# An antibody Fv against a Bacteroidota transcriptional regulator

The surface covered by this antibody was mostly helix, with adjoining loops and a pair of strand tyrosines. It belonged to a transcriptional regulator from Bacteroidota, possibly a single domain of it.

Target: MSIKEKYFKLFRENNGRLSETELGEKLGLDETETHRIIAQLLTEYKIEYKQNKACDYSLFKPPKPRRKNDKY

Starting Fv: VH: EVQLVQSGAEVKKPGSSVKVSCKASGGTISDFAISWVRQAPGQGLEWMGGYLPSIGRTNYAQKFQGRVTITADESTSTAYMELSSLRSEDTAVYYCAREAPSKILGELIPIFGFAYWGQGTLVTVSS VL: DIQMTQSPSSLSASVGDRVTITCRASQSVLFLLNWYQQKPGKAPKLLIYDYKFRPSGVPSRFSGSGSGTDFTLTISSLQPEDFATYYCQQSLSGIYTFGQGTKLEIK

Predicted starting complex, target first:
């Protein structure tokens, strides 16, 4: 499991209890390395900048598609 | 070390298309974003679009949406940019650019900045 | 697309001066802001990534700061080889945009 995948798994389980930097520290990452992981997760639409307790990021929540009661 | 080598200069007429190639020499273009950036004479840099292998998508700047097509051939380590319906204001140097890797605990993760650039391809659009 | 506005468009300075260049984004780009140096006839060179980090080989006189919408590139003691044009660039969400550039001339 890649370090990005390990970080994201921990990020999901943490649910904002610790900051993104504190989560990085649990994996032995410094601030620079954590920022790189966060940047990658942002561009992959796995997280978004939305504060969740101590963390500045939340799981990405795509907007619900507009519907006309049927997709046709 | 990765080098990006682009196809040669081109002279085109208005209304035609141009296709510029960018070959990764000494490496591959897999797993990292590759982008196309142009610069008109005396002007600034314009990002045109880029292919993101991690999500399998090509993104385009709004200005170029519908006129530019960015593709890649991984078997030859070559990216392509095709710009259609050329006009004189499309006269520019066209660069390909690629993110550099950063090592994080022994794994290569892209830096979201363009550390590798091709030499540029001058495209001149004139009658 | 996020718009990037640099200030000033050009400036002149002497060797040894402290120089600052600013970049403003039309909306927050978080920390995802890069700086490039370009000399005439050459491709741009990555100078700063993720607002404050220097790639290997970039002199320590170059530093970046800021966050969100407002960013600054600082050259602490200008050298003759720093004559160039500087660009900021945001990389949020895989849509990249450059500022219009700042031309730095040495007196």
């Amino acid at each position: 499991m890649s370090i990005k995948e390990k970080y994201f798994k921990l990020f999901r389980e943490n649910n904002g209890r610790l900051s993104e930097t504190e989560l990085g520290e649990k994996l032995g990452l410094d601030e620079t390395e954590t920022h790189r992981i966060i940047a990658q997760l942002l561009t992959e639409y796995k997280i978004e900048y939305k504060q969740n307790k101590a963390c500045d990021y939340s799981l990405f929540k795509p907007p619900k598609p507009r519907r006309k009661n049927d997709k046709y | 070390e990765v080098q990006l080598v682009q196809s040669g200069a081109e002279v085109k007429k208005p209304g035609s298309s141009v296709k510029v190639s960018c070959k990764a020499s000494g490496g591959t273009i897999s797993d990292f974003a590759i982008s196309w950036v142009r610069q008109a004479p005396g002007q600034g840099l314009e990002w045109m679009g880029g292919y993101l292998p991690s999500i399998g998508r090509t993104n385009y700047a709004q200005k170029f949406q519908g006129r530019v097509t960015i593709t890649a051939d991984e078997s030859t380590s070559t990216a392509y940019m095709e710009l259609s319906s050329l006009r004189s204001e499309d006269t520019a140097v066209y660069y390909c650019a690629r993110e550099a890797p950063s090592k994080i605990l022994g794994e290569l993760i892209p830096i979201f900045g363009f550390a590798y650039w091709g030499q540029g391809t001058l495209v001149t659009v004139s009658s | 697309d996020i718009q990037m506005t640099q200030s000033p468009s050009s400036l002149s300075a002497s060797v040894g001066d402290r120089v600052t260049i600013t970049c403003r984004a039309s909306q927050s780009v978080l920390f995802l802001l890069n700086w490039y140096q370009q000399k005439p006839g050459k491709a741009p060179k990555l100078l700063i990534y993720d607002y404050k980090f220097r790639p290997s080989g970039v002199p320590s006189r170059f530093s970046g700061s800021g966050s969100g919408t407002d960013f600054t590139l600082t050259i602490s003691s200008l050298q003759p080889e720093d004559f160039a044009t500087y660009y900021c660039q945001q990389s949020l969400s895989g849509i990249y945009t450059f500022g219009q550039g700042t031309k730095l001339e040495i007196k």

Every structure and binding effect here was computed, and none was measured. Numbering runs sequentially along each chain, without an antibody scheme. Each mutant was built on and compared with the best design so far, called the reference. The starting Fv could not be placed reliably on the target.

## 1. Heavy-chain position 54

Heavy-chain S54->I, in CDR-H2, scored level with the reference and was dropped. Neither design had a dependable pose, so contacts could not show what replacing a hydroxyl with a branched hydrocarbon did.

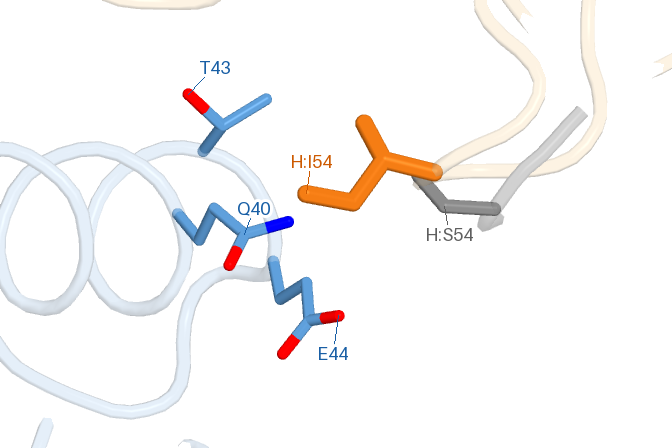
Heavy-chain S54->I with target Q40, T43 and E44, showing the old side chain in gray, the new in orange and target residues in blue. Throughout, dashed lines are the polar contacts of just the one model drawn; the description keeps to bonds found in a majority of the models.

## 2. Heavy-chain position 104

Heavy-chain I104->V, in CDR-H3, scored above the reference and was kept. The complex now had a credible pose, with valine against target I3 and E33. The shorter side chain may have let the loop settle, though there were no reliable earlier contacts to compare.

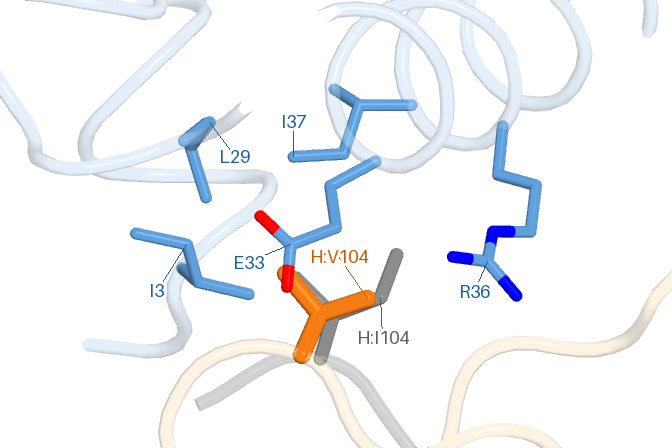
Heavy-chain I104->V with target I3, L29, E33, R36 and I37.

## 3. Heavy-chain position 110

With heavy-chain P110->R, the mutant scored far below the reference and was discarded. This CDR-H3 proline had rested on target Q40, and with arginine the pose became uncertain. Proline's ring restricts the backbone, so it may have been holding the loop in shape.

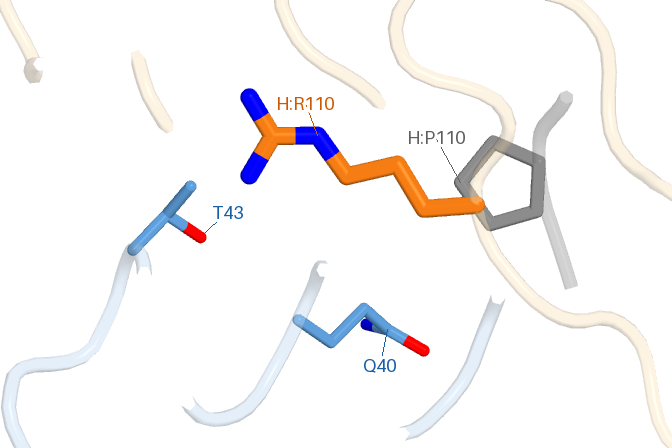
Heavy-chain P110->R with target Q40 and T43.

## 4. Heavy-chain 107 and light-chain 53

Heavy-chain E107->A and light-chain F53->Y together scored below the reference, and neither was kept. The CDR-H3 glutamate had touched target S2 and I3 and hydrogen-bonded to the I3 backbone, which an alanine side chain cannot do. The CDR-L2 phenylalanine had lain against target T32. The mutant lacked a trustworthy pose, and either mutation could have been responsible.

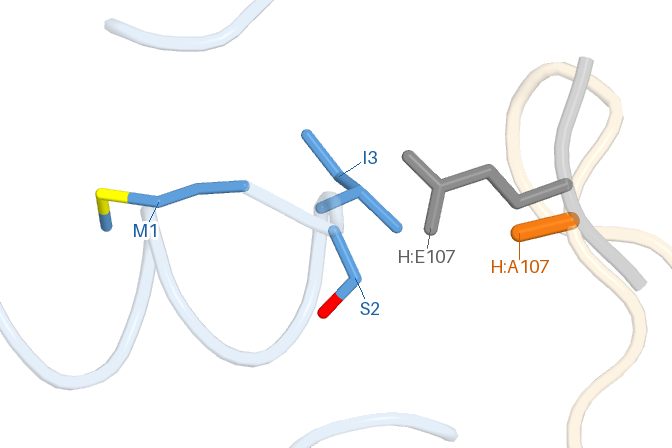
Heavy-chain E107->A with target M1, S2 and I3.

## 5. Heavy-chain positions 105 and 112

The CDR-H3 pair of heavy-chain L105->R and F112->E scored above the reference and replaced it. Arginine kept leucine's contacts with target I3 and L29, adding a hydrogen bond to the G28 backbone and a salt bridge to E33. Where phenylalanine had covered target A39 and Q40, glutamate hydrogen-bonded to Q40 and T43. Both sites offered polar partners, but the gain could not be divided between them.

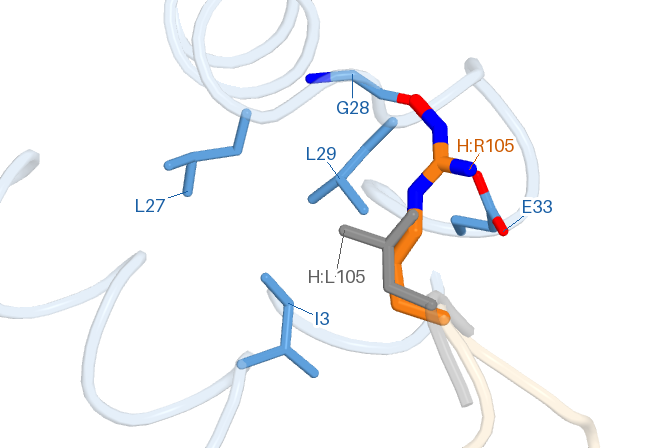
Heavy-chain L105->R with target I3, L27, G28, L29 and E33.

## 6. Heavy-chain position 109

Heavy-chain I109->L scored above the reference and was carried forward. This CDR-H3 side chain stayed against target R36 but exchanged Q40 for I37, while heavy-chain V104 also reached R36. Moving the branch outward probably suited the hydrophobic patch formed by I37 and the arginine's stem.

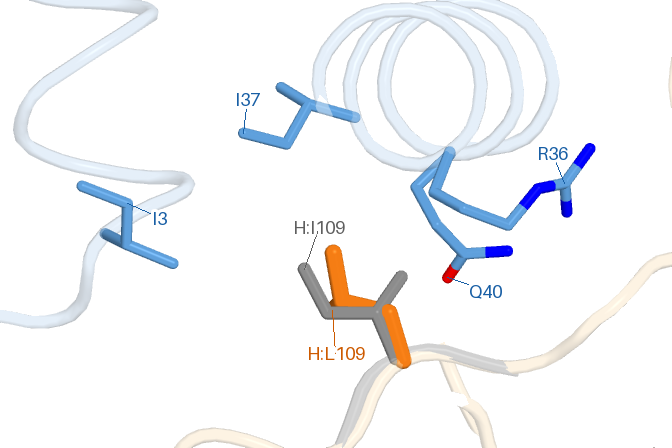
Heavy-chain I109->L with target I3, R36, I37 and Q40.

## 7. Light-chain positions 31 and 49

Combining light-chain F31->I and Y49->V gave a mutant that scored far below the reference and was rejected. The CDR-L1 phenylalanine had spanned target H35, I38 and A39, whereas the framework tyrosine had only grazed target T32. No dependable pose remained. Losing the broad phenylalanine contact seemed the likelier cause, but it was not tested alone.

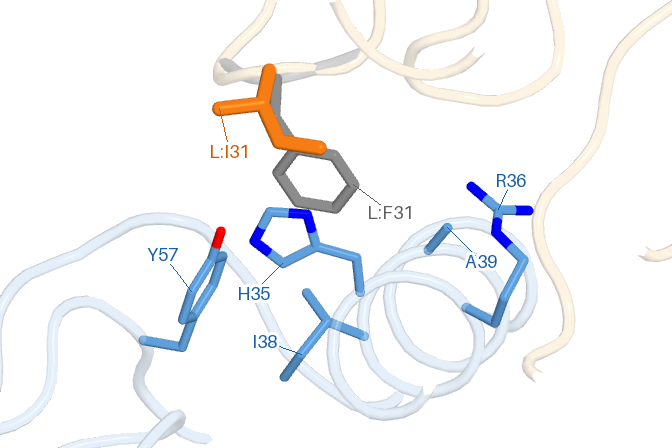
Light-chain F31->I, laid onto the earlier design's pose, with target H35, R36, I38, A39 and Y57.

## 8. Heavy-chain position 110

Heavy-chain P110->S scored far below the reference, so proline stayed. It had contacted target Q40 while its backbone hydrogen-bonded to R36, and the serine mutant could not be placed reliably. Since both a small and a large replacement had fared badly, the ring itself probably mattered.

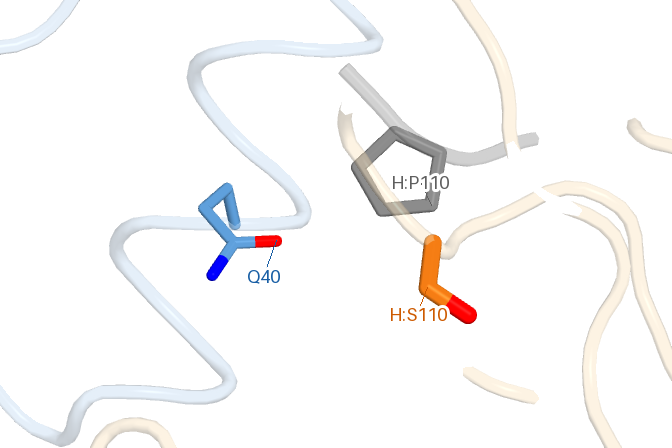
Heavy-chain P110->S with target Q40.

## 9. Heavy-chain 115 and light-chain 30

Heavy-chain A115->G with light-chain L30->S scored above the reference, and both were adopted. Position 115, in CDR-H3, had no consistent target contact either way. The CDR-L1 serine preserved leucine's contact with target Y49 and added a hydrogen bond to Y57.

Elsewhere, heavy-chain L52 met target T43, light-chain L92 met L42, and the light-chain S93 backbone bonded to Y45. Heavy-chain R105 left target I3, and heavy-chain E112 lost hydrogen bonds to Q40 and T43. Either mutation might have caused this resettling.

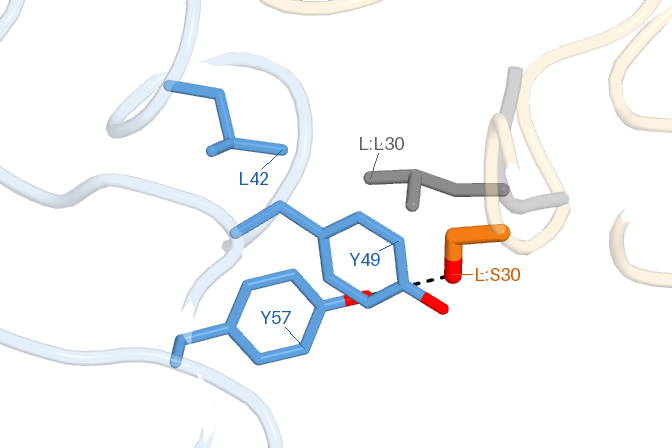
Light-chain L30->S with target L42, Y49 and Y57.

## 10. Heavy-chain 105 and light-chain 30

Heavy-chain R105->L plus light-chain S30->Y scored far below the reference and went no further. Leucine touched target I3, G28 and L29 and bonded to E33 through its backbone, but lost the salt bridge and the G28 hydrogen bond. Tyrosine lay against target L42 and Y49 without serine's bond to Y57. Heavy-chain L52 and I55 also left target T43 and E44, suggesting that the Fv had shifted, though neither mutation could be singled out.

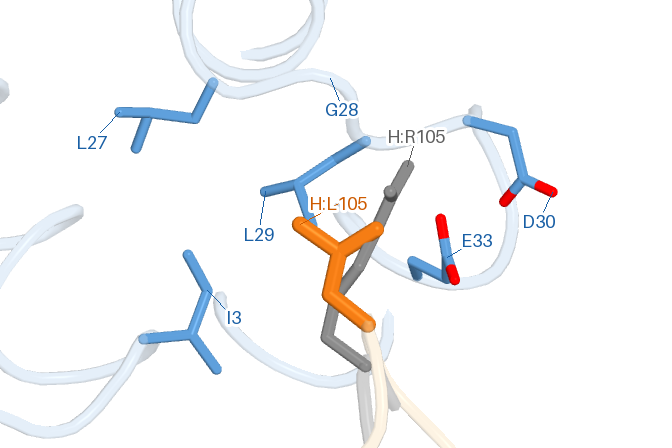
Heavy-chain R105->L with target I3, L27, G28, L29, D30 and E33.

## 11. Heavy-chain 59 and light-chain 93

The mutant carrying heavy-chain N59->F and light-chain S93->V scored far below the reference and was set aside. The CDR-H2 asparagine and the CDR-L3 serine's backbone had both hydrogen-bonded to target Y45. Phenylalanine only brushed it, and valine merely leaned on it. Light-chain L92 lost target L42, although light-chain K52 gained a salt bridge to E31. Target Y45 seemed to prefer polar partners.

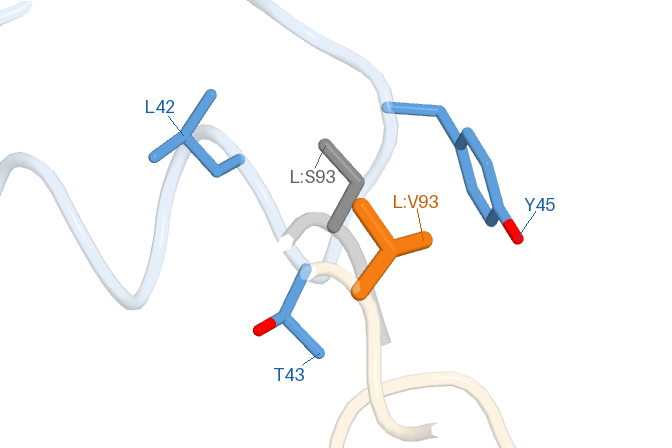
Light-chain S93->V with target L42, T43 and Y45.

## 12. Heavy-chain positions 52 and 110

Heavy-chain L52->H and P110->M scored far below the reference and were not retained. In CDR-H2, histidine touched target T43 as leucine had. Methionine's backbone bonded to target Q40 in place of R36. Target R36 also lost heavy-chain L109 and its salt bridge with light-chain D50, while gaining a hydrogen bond from light-chain Y49. The result fitted the earlier proline replacements, though histidine may have contributed.

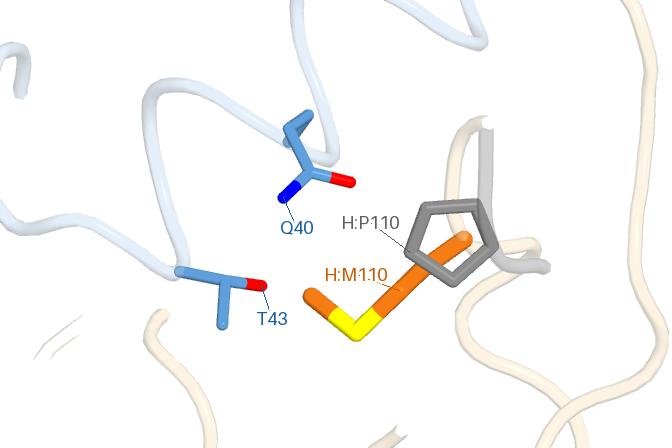
Heavy-chain P110->M with target Q40 and T43.

## 13. Heavy-chain 52 and light-chain 55

Heavy-chain L52->I together with light-chain P55->L scored above the reference and took its place. Isoleucine kept the contact with target T43, and position 55, in CDR-L2, made no lasting contact before or after. Light-chain K52 gained a salt bridge to target E31, perhaps through a loop adjustment. The mutated residues' own contacts did not explain the gain.

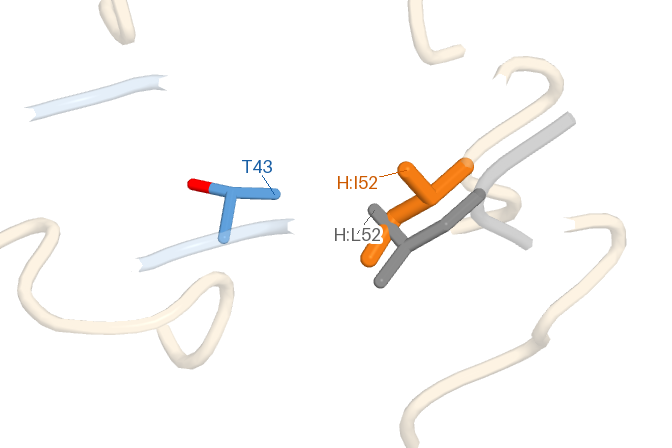
Heavy-chain L52->I with target T43.

## 14. Light-chain position 53

Light-chain F53->L scored above the reference and was kept. Leucine lay against target T32 as phenylalanine had, and light-chain Y49 now reached target R36. A smaller side chain may have let this edge sit closer, consistent with the earlier setback involving tyrosine here.

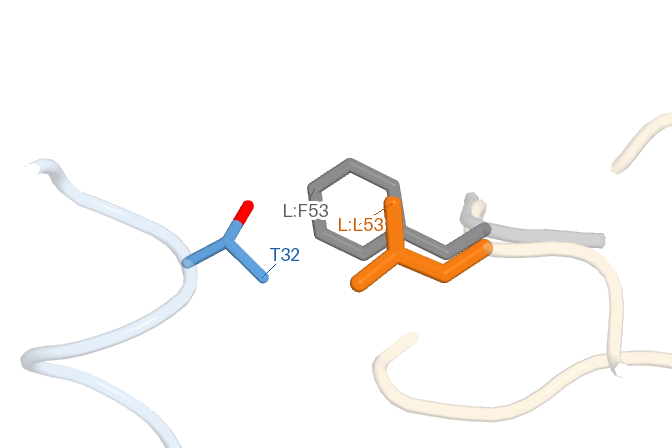
Light-chain F53->L with target T32.

## 15. Heavy-chain position 54

Heavy-chain S54->K scored about the same as the reference, which stood. Lysine exchanged serine's hydrogen bond to target E44 for simple contact and approached the like-charged target K4. Heavy-chain L109 and P110 gained contacts around target Q40, while light-chain Y49 and L53 lost theirs with R36 and T32. These changes may have cancelled.

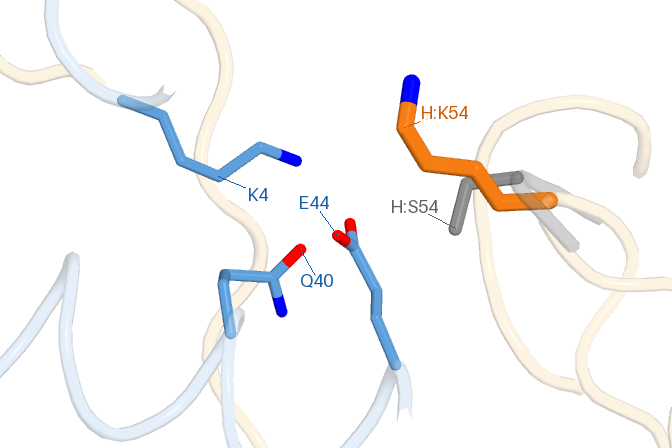
Heavy-chain S54->K with target K4, Q40 and E44.

## 16. Light-chain position 92

Light-chain L92->I, in CDR-L3, scored on a par with the reference and was not adopted. Isoleucine kept leucine's contact with target Y49 but lost L42, which suggested that the latter contributed little.

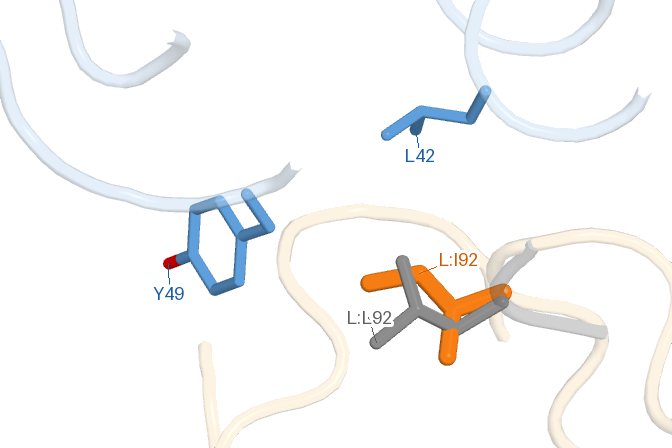
Light-chain L92->I with target L42 and Y49.

## 17. Heavy-chain position 105

With heavy-chain R105->N, the mutant scored even with the reference, and arginine stayed. Asparagine touched target I3, giving up the G28 hydrogen bond, L29 contact and E33 salt bridge, while heavy-chain E112 regained a bond to Q40. The salt bridge therefore looked dispensable, so its loss alone was unlikely to explain mutant 10.

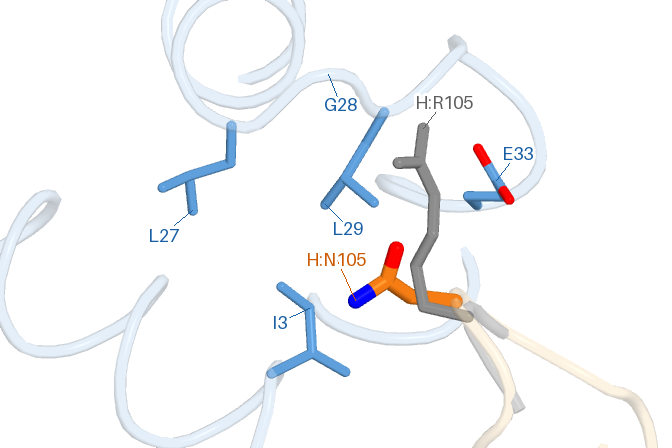
Heavy-chain R105->N with target I3, L27, G28, L29 and E33.

## What this target wants

Mutant 14 was the best design, scoring far above the start with a confidently predicted interface. It carried heavy-chain L52->I, I104->V, L105->R, I109->L, F112->E and A115->G, with light-chain L30->S, F53->L and P55->L.

Final Fv: VH: EVQLVQSGAEVKKPGSSVKVSCKASGGTISDFAISWVRQAPGQGLEWMGGYIPSIGRTNYAQKFQGRVTITADESTSTAYMELSSLRSEDTAVYYCAREAPSKVRGELLPIEGFGYWGQGTLVTVSS VL: DIQMTQSPSSLSASVGDRVTITCRASQSVSFLLNWYQQKPGKAPKLLIYDYKLRLSGVPSRFSGSGSGTDFTLTISSLQPEDFATYYCQQSLSGIYTFGQGTKLEIK

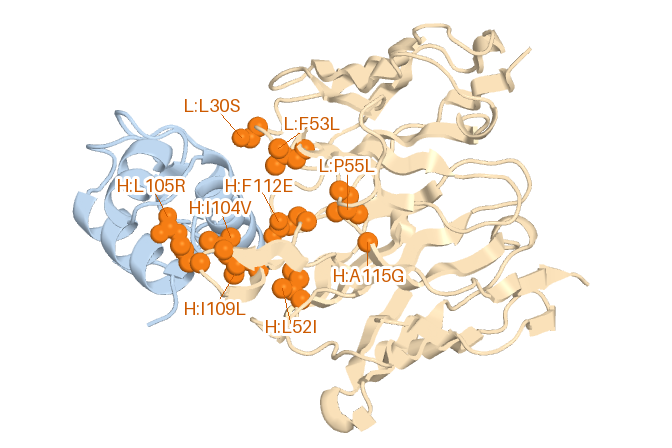
The final complex, with the target in pale blue, the binder in pale orange and side chains differing from the start as orange spheres.

The predictions favored surrounding target R36 with aliphatic side chains at heavy-chain 104 and 109, the backbone of heavy-chain P110, and acids at heavy-chain 112 and light-chain 50. They also favored leucine at light-chain 53 against target T32. On less direct evidence, they supported an aromatic at light-chain 31 over target H35, I38 and A39, serine at light-chain 30 beside Y57, and glutamate at heavy-chain 107 by the N-terminus. Heavy-chain 105 accepted either arginine or asparagine, and heavy-chain 54 and light-chain 92 tolerated the replacements tried.

The clearest predicted liability was replacing heavy-chain P110. Paired mutations also argued against removing the aromatics at light-chain 31 and 49, and against hydrophobic substitutes for the hydrogen-bonding partners of target Y45 and Y57.